# Side-chain swaps in a minibinder against an Anaerolineae ATP-binding protein

Target, an ATP-binding protein from Anaerolineae: MKEAKYSADFNNLDAIRDFVGEAAEEAGFSGREMYSVQLAADEACSNIIEHAYEDIPNGEIEIACKVETGQITIIIHDHGKEFDITQVRKPNLSRDLSEREVGGLGVYLIHQLMDEVRFSSSKKNGNTLTMIKRKSGAL

Starting binder: MEFVELELIFRMPDDPTRKRQFIELPLEDVERHFGVESAAEKFARFFVPAFEAQGFIVLDATPRVFRR

Co-folded model of the target and the binder:
Amino acid sequence: MKEAKYSADFNNLDAIRDFVGEAAEEAGFSGREMYSVQLAADEACSNIIEHAYEDIPNGEIEIACKVETGQITIIIHDHGKEFDITQVRKPNLSRDLSEREVGGLGVYLIHQLMDEVRFSSSKKNGNTLTMIKRKSGAL
Amino acid sequence: MEFVELELIFRMPDDPTRKRQFIELPLEDVERHFGVESAAEKFARFFVPAFEAQGFIVLDATPRVFRR
């Protein structure tokens, strides 16, 4: 499992994409599939910076990549604002797919790019987003 | 500590591929919002229209309570 930590800053998105892209390549992804994994990580981290760490200085994002033959699992941790159930009912019909959210979860674009998404949130453990992509025919 | 895990199975309107989202929250947080009676089931029913409002077609929503 590959691990890295970043300050929650938009200036780190390039480094995050490179880190995730290297792991995706090791899992056997290339071209459009590798780009999809990088874009999903970029979107997830952008949402953390914009929403979880809104008005919270010195936030940190922890990223782990589990590399398996034909499958990559990306795990992103933060300790920003916890998930707020009361925000789930807000309509978001933006034409920008990256702005379509359910309660601060950037699910629409990420689900176009990844096969499975898991989200957990608690005051004690912080927020965790897990995204899985599988190659066709992976064992 | 007890958690509620909600499994949502859904698809986008123009894509037959099934998508899966898991959402896991502490049971006490879910109960704080929905009350203790049938909290997990209410949590599941709450998320269905939220996903549909984003343009998804929800196929199944299954809550589970577990201890970690």

Nothing here was measured experimentally; all structures and effects on binding were computed predictions.

## Arginine in place of Phe10, leucine in place of Met12

This candidate came out far behind the starting binder in the prediction and was dropped. The binder's Phe10 had rested against the target's His111, and Met12 against the target's Tyr108, His111 and Gln112. No reliable complex emerged, so neither swap could be singled out.

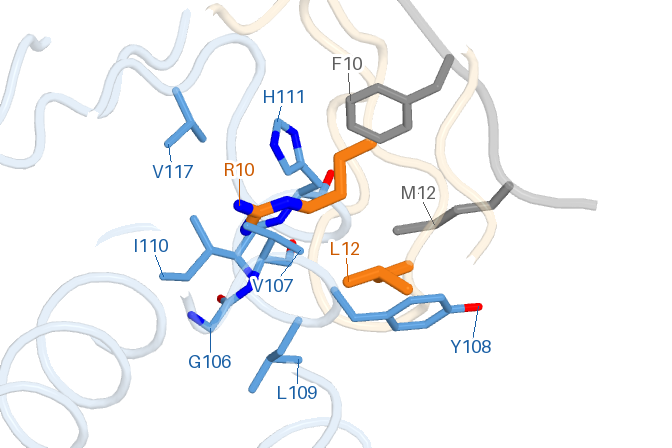
Arg10 and Leu12 overlaid on the earlier pose near target Tyr108 and His111, with old side chains gray, new ones orange and target residues blue. These views use one predicted model apiece and draw its polar contacts as dashes; the text counts only contacts that most of the models share.

## Phenylalanine in place of Met12, serine in place of Pro49

The pair was predicted to be advantageous and entered the parent sequence. Phe12 kept methionine's contacts with the target's Tyr108, His111 and Gln112, where a ring may have suited the aromatic neighbors. Ser49 made no lasting contact, but removing a proline may have steadied the binder's second helix.

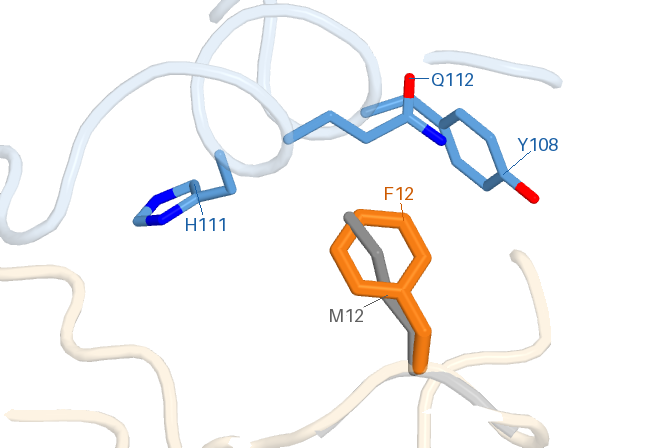
Phenylalanine in place of Met12, beside target Tyr108, His111 and Gln112.

## Lysine in place of Glu5, glutamate in place of Pro26

The prediction put this candidate behind the parent sequence. Lys5 lost the salt bridge to the target's Arg118. Glu26 gained a hydrogen bond to the backbone of target Lys123 but sat near the negatively charged target Glu82, so both charge changes may have cost something.

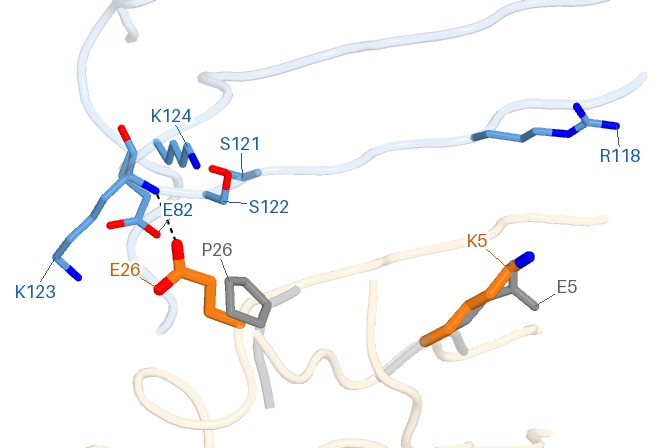
Lys5 and Glu26 with target Glu82, Arg118 and Lys123.

## Isoleucine in place of Glu24, tyrosine in place of Ala50

These swaps were predicted to be tolerated, without a gain, and were not kept. Ile24 preserved the backbone hydrogen bonds to the target's Phe119 and Ser121. Tyr50 reached target Val88 and Pro91, but the binder's Phe47 and Phe51 left target Val102, perhaps offsetting the new packing.

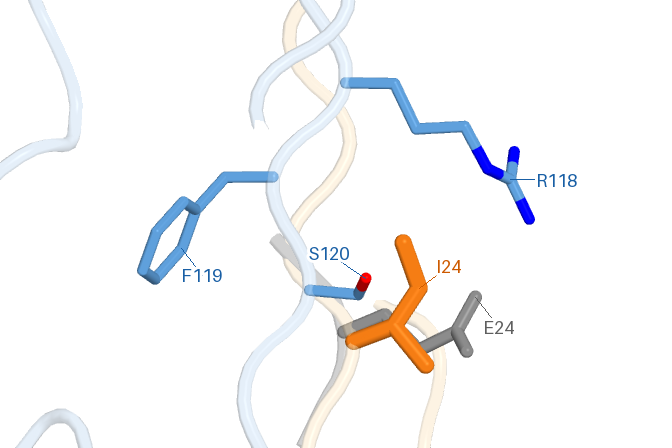
Isoleucine in place of Glu24, beside target Arg118, Phe119 and Ser120.

## Aspartate in place of Glu24, arginine in place of Phe56

This combination was predicted to be severely damaging, and the binder could not be placed with confidence. Aspartate generally favors strands less than glutamate, while arginine put a charge where Phe56 had covered the target's Val107 and Tyr108. Either could have been responsible.

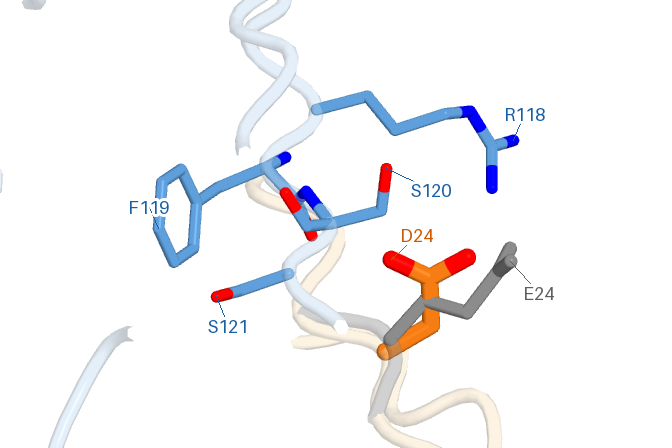
Aspartate in place of Glu24, overlaid on the earlier pose near target Phe119 and Ser121.

## Glutamine in place of Ser49, tyrosine in place of Ala53

The candidate came out behind in the prediction. Gln49, like serine, formed no stable contact, and Tyr53 only grazed the target's Pro91 and Arg100. The contacts did not explain the decline.

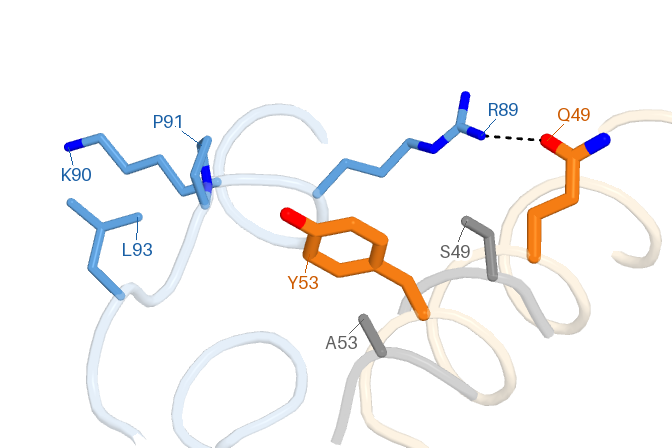
Gln49 and Tyr53 near target Arg89 and Pro91.

## Phenylalanine in place of Lys19, methionine in place of Phe22

Together these fell far behind in the prediction, with no dependable binding arrangement. A phenylalanine side chain could not have replaced Lys19's hydrogen bond to the backbone of target His111. Methionine also removed the ring that had lain across target Glu116 and Arg118.

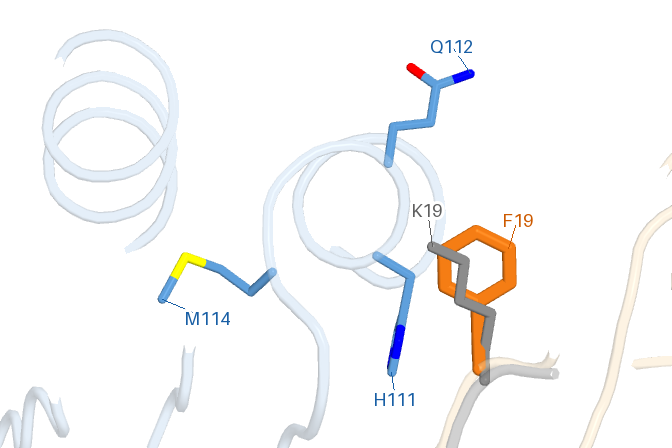
Phenylalanine in place of Lys19, overlaid on the earlier pose near target His111, Gln112 and Met114.

## Phenylalanine in place of His33, leucine in place of Gln54

The predicted effect was strongly damaging, and the binder's position became uncertain. His33 had touched the target's Ile85 and Thr86, while Gln54 had hydrogen-bonded to the backbone of target Glu101. Leucine's lack of a polar group may have mattered, although that swap was not tested alone.

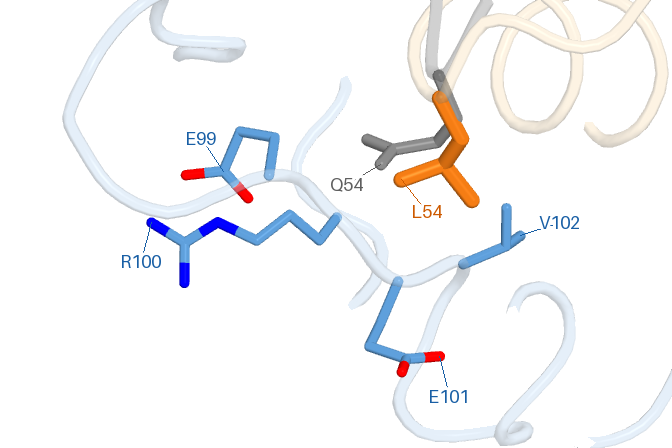
Leucine in place of Gln54, overlaid on the earlier pose near target Arg100, Glu101 and Val102.

## Asparagine in place of both Phe10 and Leu25

This candidate landed far behind in the prediction and gave no trustworthy complex. Phe10 had met the target's Val107 and His111, and Leu25 the target's Phe83 and Ser121. Small polar amides probably could not supply the same hydrophobic packing.

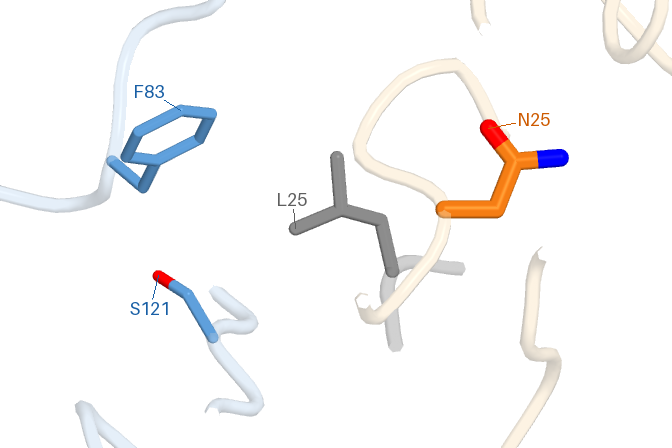
Asparagine in place of Leu25, overlaid on the earlier pose near target Phe83 and Ser121.

## Asparagine in place of Asp29, tryptophan in place of Phe47

The candidate came out ahead in the prediction and became the parent sequence. Asp29 had held a negative charge near the target's Glu82, whereas neutral Asn29 hydrogen-bonded to it. Trp47 retained target Phe83 and Val102 and also reached Val88. Reduced repulsion, broader packing or both apparently outweighed the loss of binder Gln54's hydrogen bond to target Glu101.

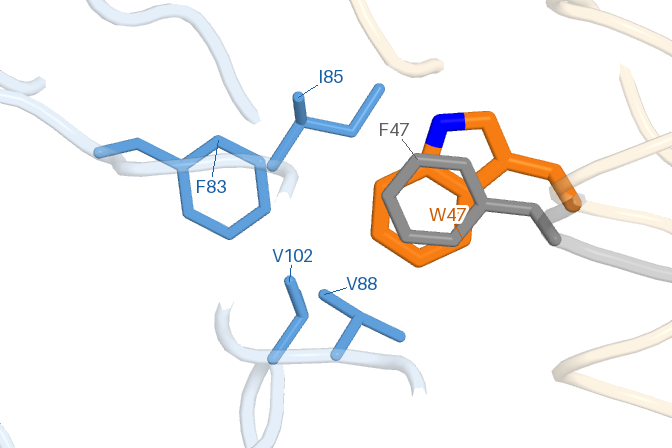
Tryptophan in place of Phe47, among target Phe83, Val88 and Val102.

## Methionine in place of both Ser49 and Phe51

These swaps were predicted to be highly damaging. Met49 found no steady partner, and Met51 only brushed the target's Val107, which Phe51 had pressed against. The binder's Gln21 also lost hydrogen bonds to target His111 and Val117, suggesting a disturbance that spread beyond the helix.

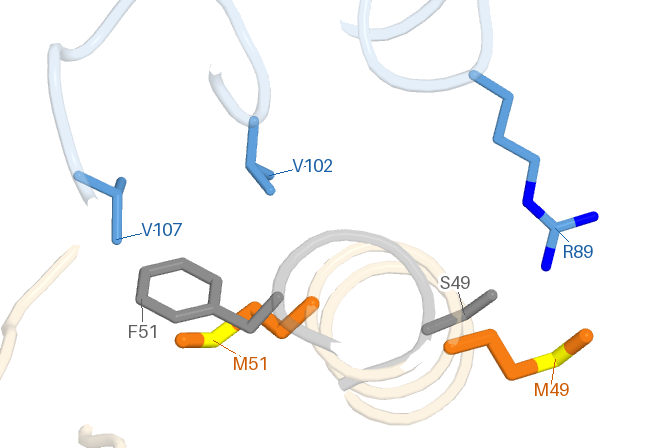
Met49 and Met51 with target Arg89, Val102 and Val107.

## Phenylalanine in place of Leu25, glutamate in place of Pro26

In the prediction, this pair finished behind the parent sequence. Phe25 added contact with the target's Phe119, and Glu26 hydrogen-bonded to target Ser122 and the Lys123 backbone. However, Glu26 again lay near target Glu82, so repulsion was a plausible cause in both candidates carrying it.

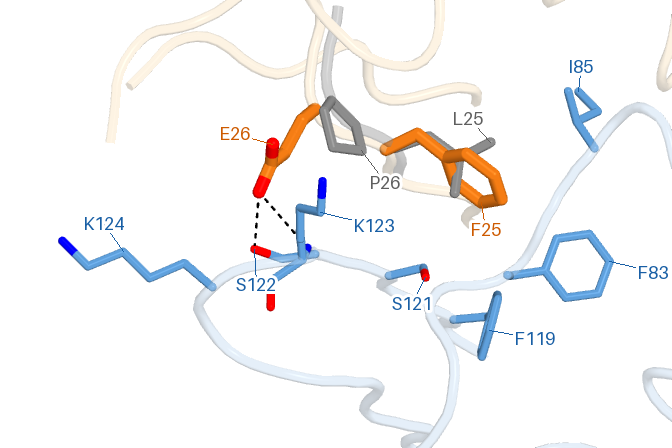
Phe25 and Glu26 with target Phe83, Phe119, Ser122 and Lys123.

## Serine in place of Phe3, isoleucine in place of His33

The candidate came out level in the prediction, and the parent sequence stayed unchanged. Ile33 covered the target's Ile85 and Thr86 as histidine had. Ser3 gave up only glancing contacts with target Ser122 and Asn125.

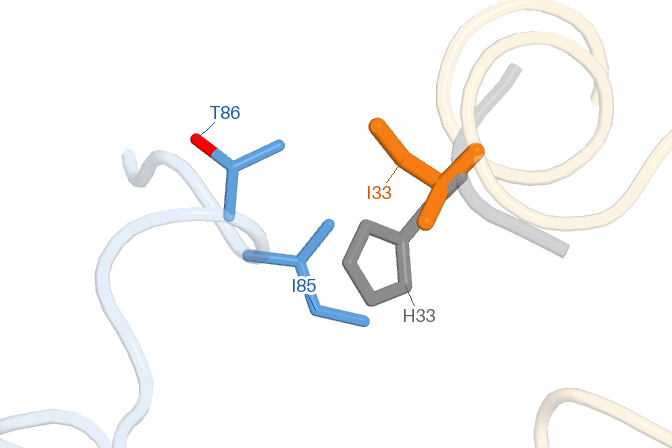
Isoleucine in place of His33, beside target Ile85 and Thr86.

## Serine in place of Phe3, tryptophan in place of Phe12

This pairing was predicted to be damaging. Trp12 kept the target's Tyr108 and Gln112 but lost His111. Since Ser3 had been tolerated in the previous candidate, a poorer fit of the larger ring was the likelier cause.

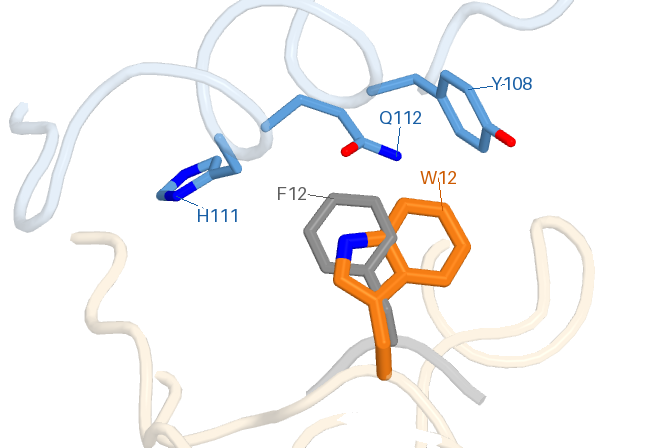
Tryptophan in place of Phe12, beside target Tyr108, His111 and Gln112.

## Serine in place of Asp15, tyrosine in place of Phe22

The prediction placed this candidate ahead, and both swaps joined the parent sequence. Tyr22 kept phenylalanine's packing against the target's Glu116 and Arg118 and its backbone pairing with target Val117 and Phe119. Binder position 15 had no persistent contact before or after, so the contacts left the gain unexplained.

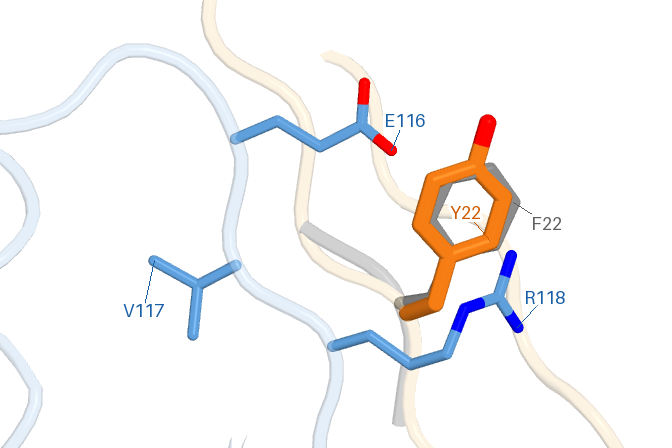
Tyrosine in place of Phe22, beside target Glu116, Val117 and Arg118.

## Tyrosine in place of both Glu5 and Trp47

The two tyrosines were predicted to be very damaging. Tyr5 traded the salt bridge with the target's Arg118 for a faint contact. Tyr47 hydrogen-bonded to the backbone of target Gly103 but no longer reached target Phe83, which both phenylalanine and tryptophan had contacted.

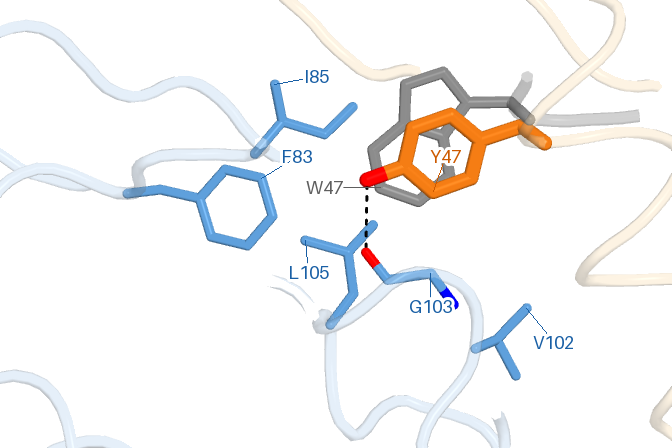
Tyrosine in place of Trp47, near target Phe83, Gly103 and Leu105.

## Threonine in place of Leu25, valine in place of Phe51

This candidate came out far behind in the prediction. Thr25 lost the target's Phe83, Val51 lost target Val102, and the binder's Gln21 let go of target Val117. Both replacements were probably too short to maintain the packing.

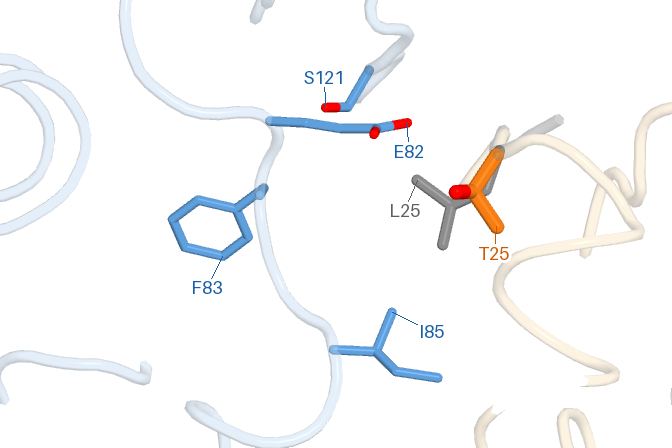
Threonine in place of Leu25, near target Phe83 and Ser121.

## Tyrosine in place of Phe3, glycine in place of Ala53

The swaps were predicted to be damaging. Tyr3 gained a hydrogen bond to the target's Asn125, but Gly53 lost most of alanine's contact with target Pro91. Glycine's flexibility may also have loosened the binder's second helix.

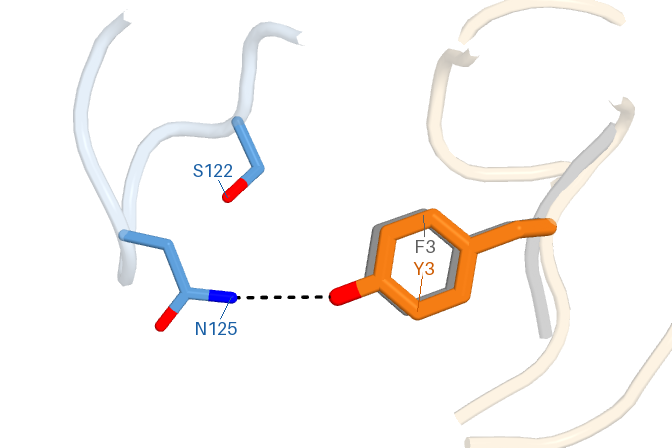
Tyrosine in place of Phe3, beside target Ser122 and Asn125.

## The resulting binder

The best design carried Phe12, Ser15, Tyr22, Asn29, Trp47 and Ser49. It came out far ahead of the starting binder in the prediction, with a confidently modelled interface.

Final binder: MEFVELELIFRFPDSPTRKRQYIELPLENVERHFGVESAAEKFARFWVSAFEAQGFIVLDATPRVFRR

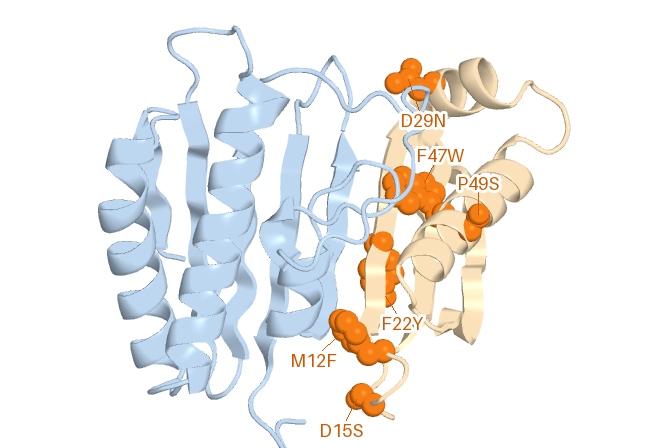
The final complex, with the target pale blue, the binder pale orange and the changed side chains as orange spheres.

## What the predictions favored

The predictions favored a binder strand whose backbone at positions 20, 22 and 24 paired with the target's Val117, Phe119 and Ser121. Along it, the best design had an aromatic ring at 22 and leucine at 25, against target Phe83. Phenylalanines at binder positions 10, 12 and 56 covered the target helix around Tyr108 and His111, while large aromatics at 47 and 51 met target Phe83, Leu105 and Val102.

The favored polar groups were an acid at binder position 5 for target Arg118, a neutral amide at 29 for target Glu82, and hydrogen-bonding side chains at 19, 21 and 54.

The predictions argued against acids near target Glu82, small polar residues at binder position 25, loss of the rings at 10, 51 or 56, tryptophan at 12 and glycine at 53. Because the swaps came in pairs, each single-position preference remained an inference.